# Minibinder mutations against a bacterial DUF559 domain-containing protein

A phenylalanine on one of the target's helices is the landmark of this site, which also takes in nearby strands and the N-terminal loop. The target is a bacterial DUF559 domain-containing protein, possibly a single domain of it, and the binder was a 67-residue minibinder. All structures and effects came from a prediction model's assessment of the interface, with nothing measured in a lab.

Target sequence: MKFRRQYPLGKYVIDFICLEKKLIIEIDGSQHKEANRESYDLERSRFLENLGFKVLRFWNDEINNNLDGVFLKIDEVVESI

Starting binder: QPSLLETARRYKRKQRRKRRRIKRQARSPAARARVRAKINRLNTNIIRKALAARGLIDDDEDEDDDQ

Predicted complex (target, then binder):
Amino acid sequence: MKFRRQYPLGKYVIDFICLEKKLIIEIDGSQHKEANRESYDLERSRFLENLGFKVLRFWNDEINNNLDGVFLKIDEVVESI
Amino acid sequence: QPSLLETARRYKRKQRRKRRRIKRQARSPAARARVRAKINRLNTNIIRKALAARGLIDDDEDEDDDQ
């Protein structure tokens, strides 16, 4: 299992992608206070899911405030696939 | 020795001052964008190092940005 960084896919650049397992890890700005950010994330997620990818998203606030939880989640997902 | 009440008052004042300073730094849209980009780059690098430590990413040869 091997991740790539900054991988171009469609009109998007993917933070981390594992092509073999079809797993994507993204770090989003956590400022979902703005409605247009949610629409963008929904469109991006729909595109990636249509290609068969599972998307694991982390907010910057989440990484800043709960890094242990972020690592635990990554380990859970990686071990499940 | 300082009372628990005096300690709590000092803590509240420090937090209030810290919050004010942070709000000043993020007042302009440009300043918010710069802080956000820096945090995103830092957090992206944290995730990359975690994947590398687990043997899940193999482009470690260019780790110059780590230091």

At the start, the binder engaged through helix 2 and the loop after it. Its Asn43 hydrogen-bonded to target Asn60 and Asn64, its Ile46 and Ala50 lay against target Phe71, and its Thr44, Ile47, Leu51 and Ile57 gathered around target Phe16. All mutations below are in the binder.

1. p.Asn40Thr/p.Arg48Gln was predicted to be neutral relative to the starting design. In helix 2, Thr40 replaced glancing contacts with packing on target Gly29 and a hydrogen bond to target Asn60. Gln48 turned a like-charge approach to target Arg5 into a hydrogen bond. The chemistry looked more complementary but brought no net benefit, and neither mutation was kept.

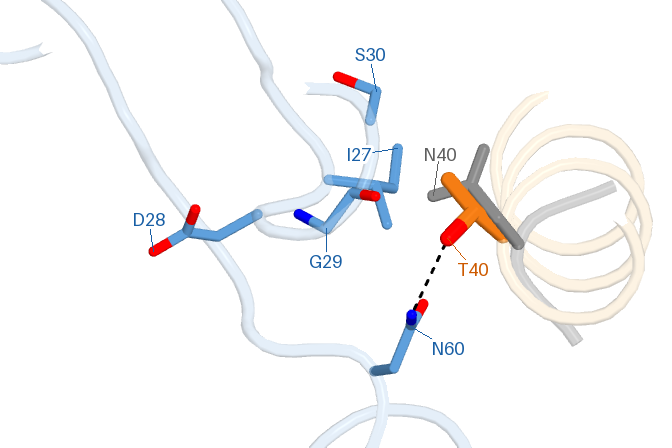
Binder p.Asn40Thr near target Gly29 and Asn60, with the old side chain in gray, the new one in orange and target residues in blue. Throughout, dashed lines are the polar contacts of just the one model drawn; a bond that most other predictions lack is treated as absent in the text.

2. p.Leu51Ile left predicted affinity about where it was. Both isomers rested on target Phe3 and Phe16 from helix 2, suggesting that these rings accept either shape. Binder Gly55 gained a backbone hydrogen bond to target Lys2, but the starting design remained the best so far.

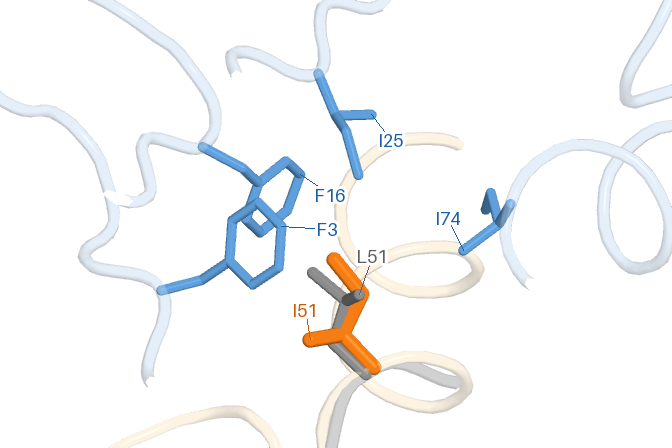
Binder p.Leu51Ile among target Phe3, Phe16, Ile25 and Ile74.

3. p.Leu5Arg/p.Gln15Tyr gave a predicted gain, and this mutant became the best design so far. Neither helix 1 position had previously made a stable contact. Binder Arg5 now only grazed target Asp68, Tyr15 found no lasting partner, and the bond from binder Gly55 to target Lys2 appeared again. These contacts did not explain the gain, and neither mutation could be credited alone.

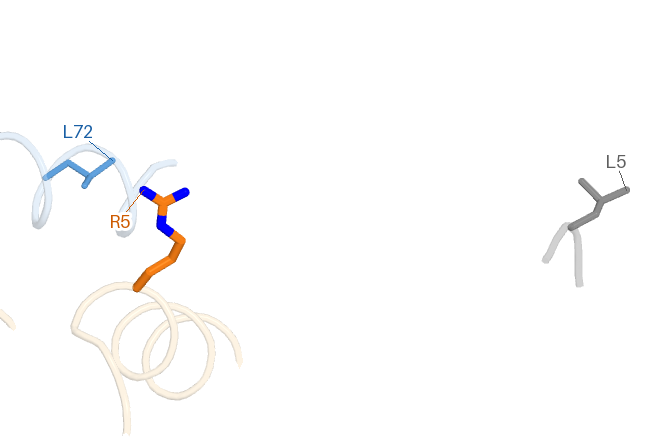
Binder p.Leu5Arg near target Leu72, with the old binder overlaid on the new pose.

4. p.Arg5Leu/p.Ile57Met made no appreciable difference to predicted binding and was not kept. The restored Leu5 leaned on target Asp68. In the loop, Met57 retained the contacts with target Phe3, Arg5 and Phe16 and added Arg4, while binder Ile47 lost target Ile63. The binder's arginine may have been dispensable at this stage, although the second mutation could have masked its removal.

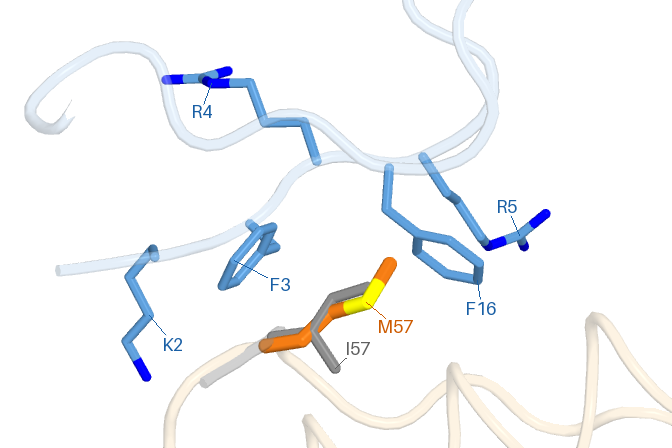
Binder p.Ile57Met beside target Phe3, Arg4, Arg5 and Phe16.

5. With p.Glu61Asp, predicted affinity held level, and the mutation was dropped. Glu61 had no persistent contact from its place in the acidic tail, and the shorter aspartate merely brushed target Arg5. Keeping the same charge at so peripheral a position probably changed little.

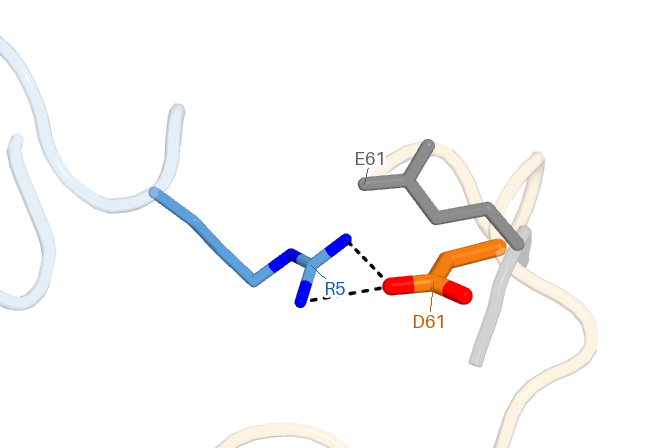
Binder p.Glu61Asp with target Arg5.

6. p.Glu61Gln/p.Asp62Glu was predicted to be neutral and was set aside. Position 61 stayed unengaged, whereas Glu62 formed a salt bridge with target Arg5 that Asp62 had not made. An ion pair from an exposed, presumably mobile tail may barely repay the cost of ordering it.

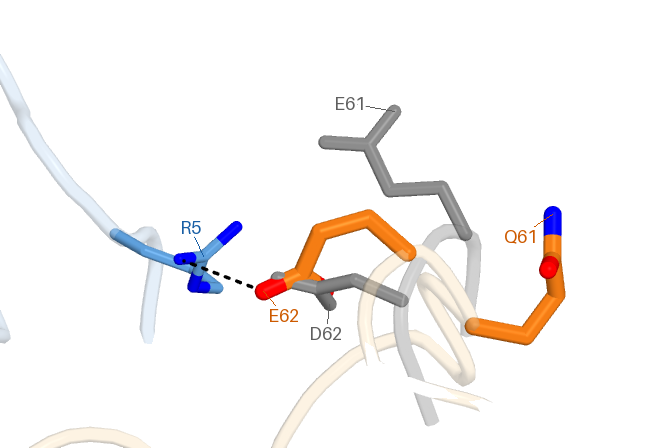
Binder p.Glu61Gln/p.Asp62Glu with target Arg5.

7. p.Lys12Arg produced neither a predicted gain nor a loss, so Lys12 stayed. This helix 1 position kept its salt bridge to target Asp68 but stopped packing against target Leu67. Either positive side chain appeared to serve.

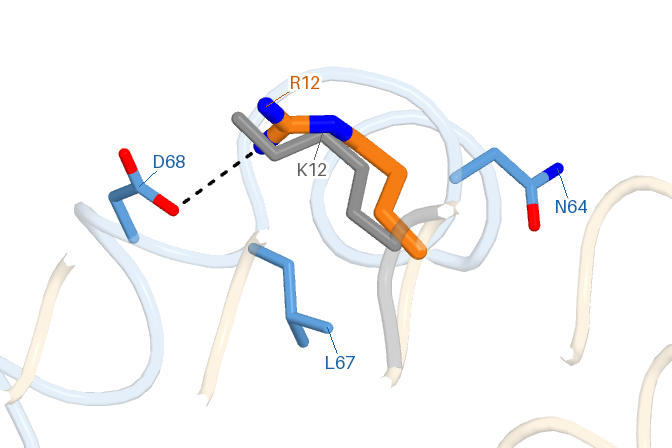
Binder p.Lys12Arg near target Asn64, Leu67 and Asp68.

8. Predicted binding was essentially unchanged by p.Arg19Ser, which was not carried forward. In helix 1, packing against target Asn64 gave way to a hydrogen bond, and binder Tyr15 also engaged that asparagine. However, binder Ala8, Tyr11 and Ile47 lost contacts with target Asp68, Phe71 and Ile63, respectively. The changes may have cancelled out.

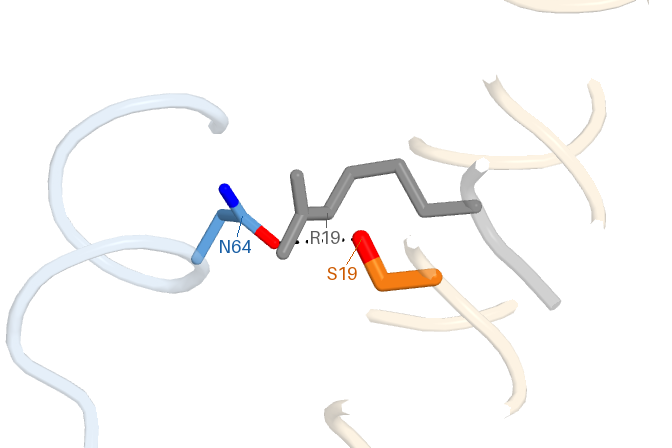
Binder p.Arg19Ser beside target Asn64.

9. p.Leu4Phe had a neutral predicted effect, and leucine was retained. Near the start of helix 1, the ring preserved leucine's contact with target Phe71 and also reached target Asp75, while binder Arg54 gained a salt bridge to target Glu79. Both hydrophobic side chains seemed acceptable here.

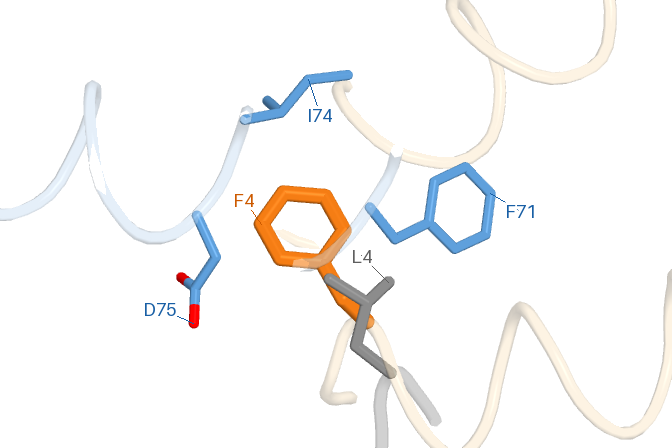
Binder p.Leu4Phe with target Phe71, Ile74 and Asp75.

10. p.Ala50Val brought a large predicted gain and joined the best design so far. Like alanine, valine met target Phe71 from helix 2, but its extra methyl groups plausibly filled the space more snugly. Helix 1 contacts also shifted: binder Leu4 gained packing on target Ile74 and a backbone hydrogen bond to target Asp75, and binder Arg5 settled against target Asp68, while binder Ala8 and Tyr11 gave up contacts. Some of the benefit may therefore have come from reseating the neighbouring helix.

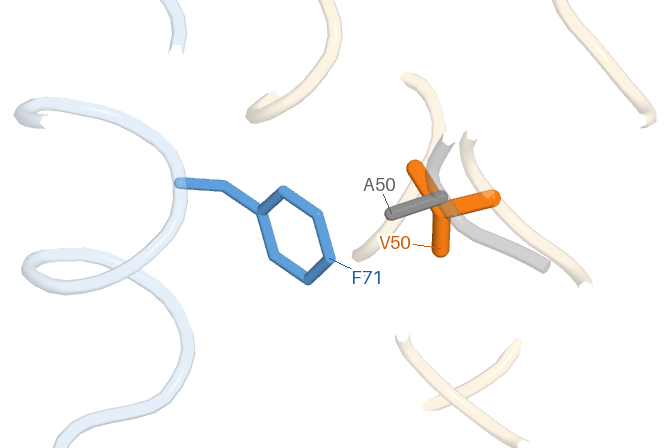
Binder p.Ala50Val against target Phe71.

11. Predicted affinity fell sharply with p.Ser3Val, and the mutant was discarded. Ser3, in the loop before helix 1, had only skimmed target Asp75, and valine made no stable contact. The salt bridge to target Asp68 passed from binder Arg5 to Lys12. The faint direct contact hardly explained such a loss. Serine often caps the start of a helix, so valine may have disturbed the local structure.

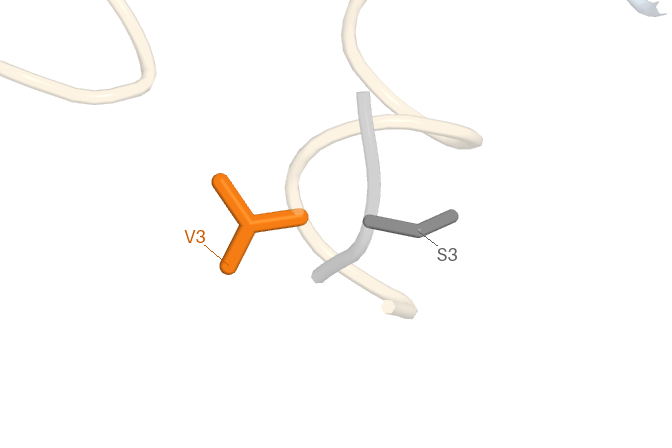
Binder p.Ser3Val, with the old binder overlaid on the new pose and no target residue near enough to draw.

12. p.Leu4Lys/p.Ile57Val was predicted to be strongly deleterious and was rejected. Lys4 held none of leucine's contacts with target Phe71, Ile74 and Asp75, and binder Arg5 came away from target Asp68 and Phe71. In the loop, the smaller Val57 still reached target Arg5 but no longer Phe3 or Phe16. Hydrophobic packing was lost in both regions, so the damage could not be assigned to one mutation.

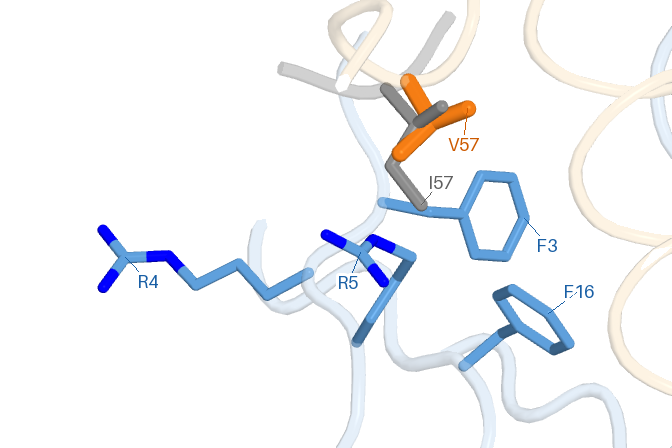
Binder p.Ile57Val beside target Phe3, Arg4, Arg5 and Phe16.

13. p.Ile47Glu caused a large predicted loss, so isoleucine stayed. Ile47 had sat against target Phe16 and Phe71, linking helix 2 to both the strand and helix sides of the site. The mutant could not be placed reliably, leaving its contacts unknown. The cost of burying a charge in this nonpolar centre was the likely cause.

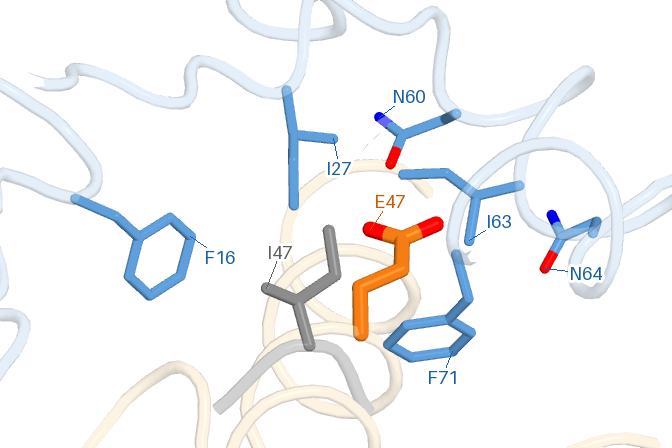
Binder p.Ile47Glu among target Phe16, Ile27, Ile63 and Phe71.

14. p.Ile46Trp was predicted to weaken binding greatly and was not adopted. On helix 2, tryptophan kept isoleucine's contact with target Leu67 and added target Phe71. Meanwhile, binder Leu4 lost that phenylalanine, and binder Arg5 lost its packing and salt bridge with target Asp68. The bulky indole apparently made its new contact at the expense of helix 1.

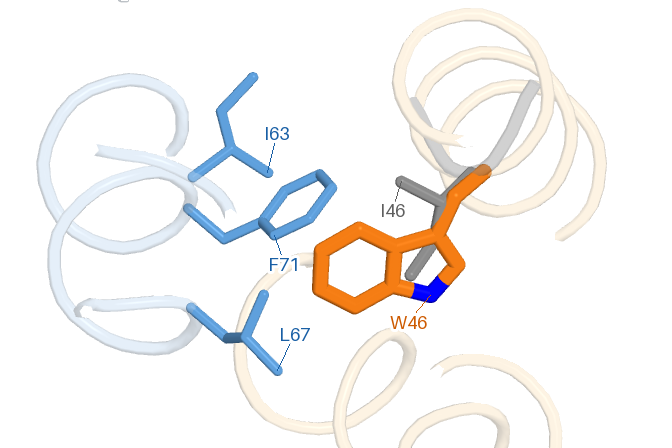
Binder p.Ile46Trp with target Ile63, Leu67 and Phe71.

15. Predicted affinity rose with p.Arg19Leu, making this mutant the best design so far. Leucine gave up arginine's hydrogen bond to the backbone of target Asn64 but still packed on that residue. Binder Tyr15 gained a hydrogen bond to target Asn64 and contact with target Leu67, and binder Ile39 reached target Asn60. A compact nonpolar side chain may have helped this region settle. Serine had also drawn Tyr15 in, without benefit, but it lacked leucine's packing and was tried in an earlier design.

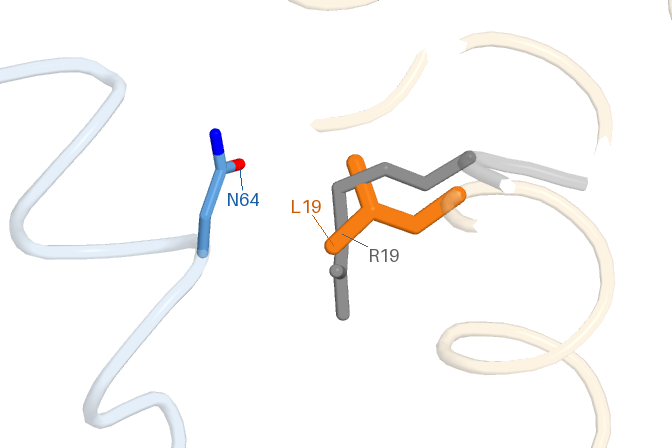
Binder p.Arg19Leu beside target Asn64.

16. For p.Val50Leu, the predicted loss was large, and valine was kept. Leucine touched target Ile74 as well as Phe71, and binder Ile46 and Ile47 also added packing. Binder Leu4, however, lost its hold on target Phe71, Ile74 and Asp75. Position 50 seemed to have a narrow size window, with alanine underfilling the space and leucine displacing helix 1.

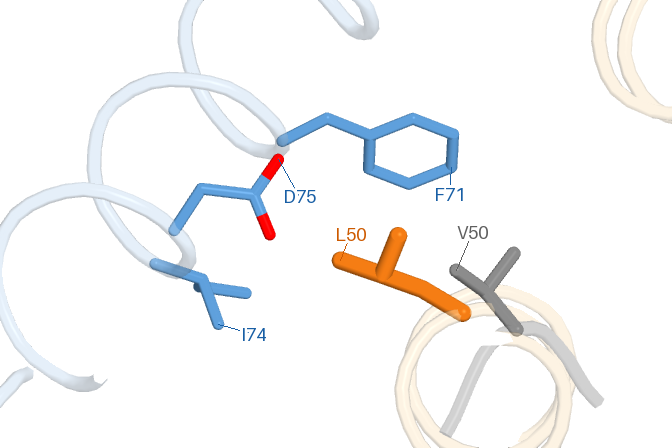
Binder p.Val50Leu with target Phe71, Ile74 and Asp75.

17. p.Leu4His lowered predicted affinity steeply and was discarded. Histidine made no lasting contact where leucine had covered target Phe71, Ile74 and Asp75, and binder Arg5 lost target Phe71, Leu72 and Asp75. New helix 2 contacts, including a salt bridge from binder Arg54 to target Asp75, did not compensate. Given the earlier tolerance of phenylalanine, polarity was a likelier problem than ring shape.

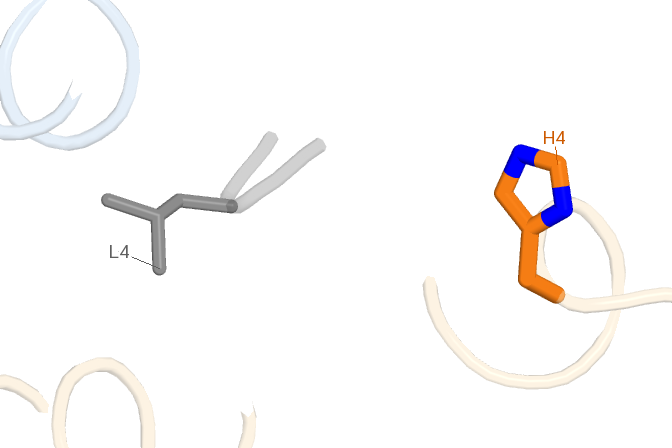
Binder p.Leu4His, with the old binder superimposed on the new pose and no target residue within drawing range.

The best design overall was mutant 15, which carried p.Leu5Arg/p.Gln15Tyr/p.Arg19Leu/p.Ala50Val. It showed a large predicted gain over the start, and its interface was modelled with confidence.

Final binder: QPSLRETARRYKRKYRRKLRRIKRQARSPAARARVRAKINRLNTNIIRKVLAARGLIDDDEDEDDDQ

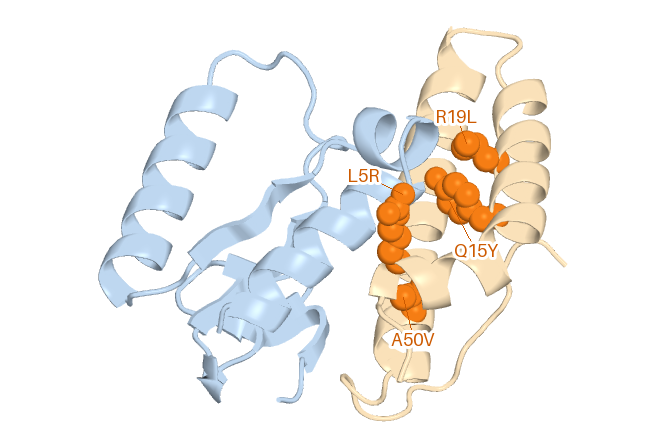
The whole final complex, with the target in pale blue, the binder in pale orange and side chains that differ from the start as orange spheres.

The predictions favored a binder that covered target Phe71 from both helices with closely fitted hydrophobic side chains: valine at 50, isoleucine at 47 and leucine at 4, with Ile46 alongside on target Leu67. Target Phe3 and Phe16 also suited nonpolar partners, namely leucine or isoleucine at binder position 51 and isoleucine, or probably methionine, at 57.

Around this core, the favored design placed Asn43, Tyr15 and Leu19 at target Asn64, and its Arg5 along target Asp68, Phe71 and Leu72. Its loop paired the Leu56 backbone with that of target Phe3, and Asp58 with target Lys2. Extra polar contacts from binder positions 40, 48 and 62 brought no predicted advantage in the combinations tried. The predictions argued against a charge at 47, a polar residue at 4, valine in place of Ser3, and oversized side chains at 46 or 50, which added local contacts while loosening the start of helix 1.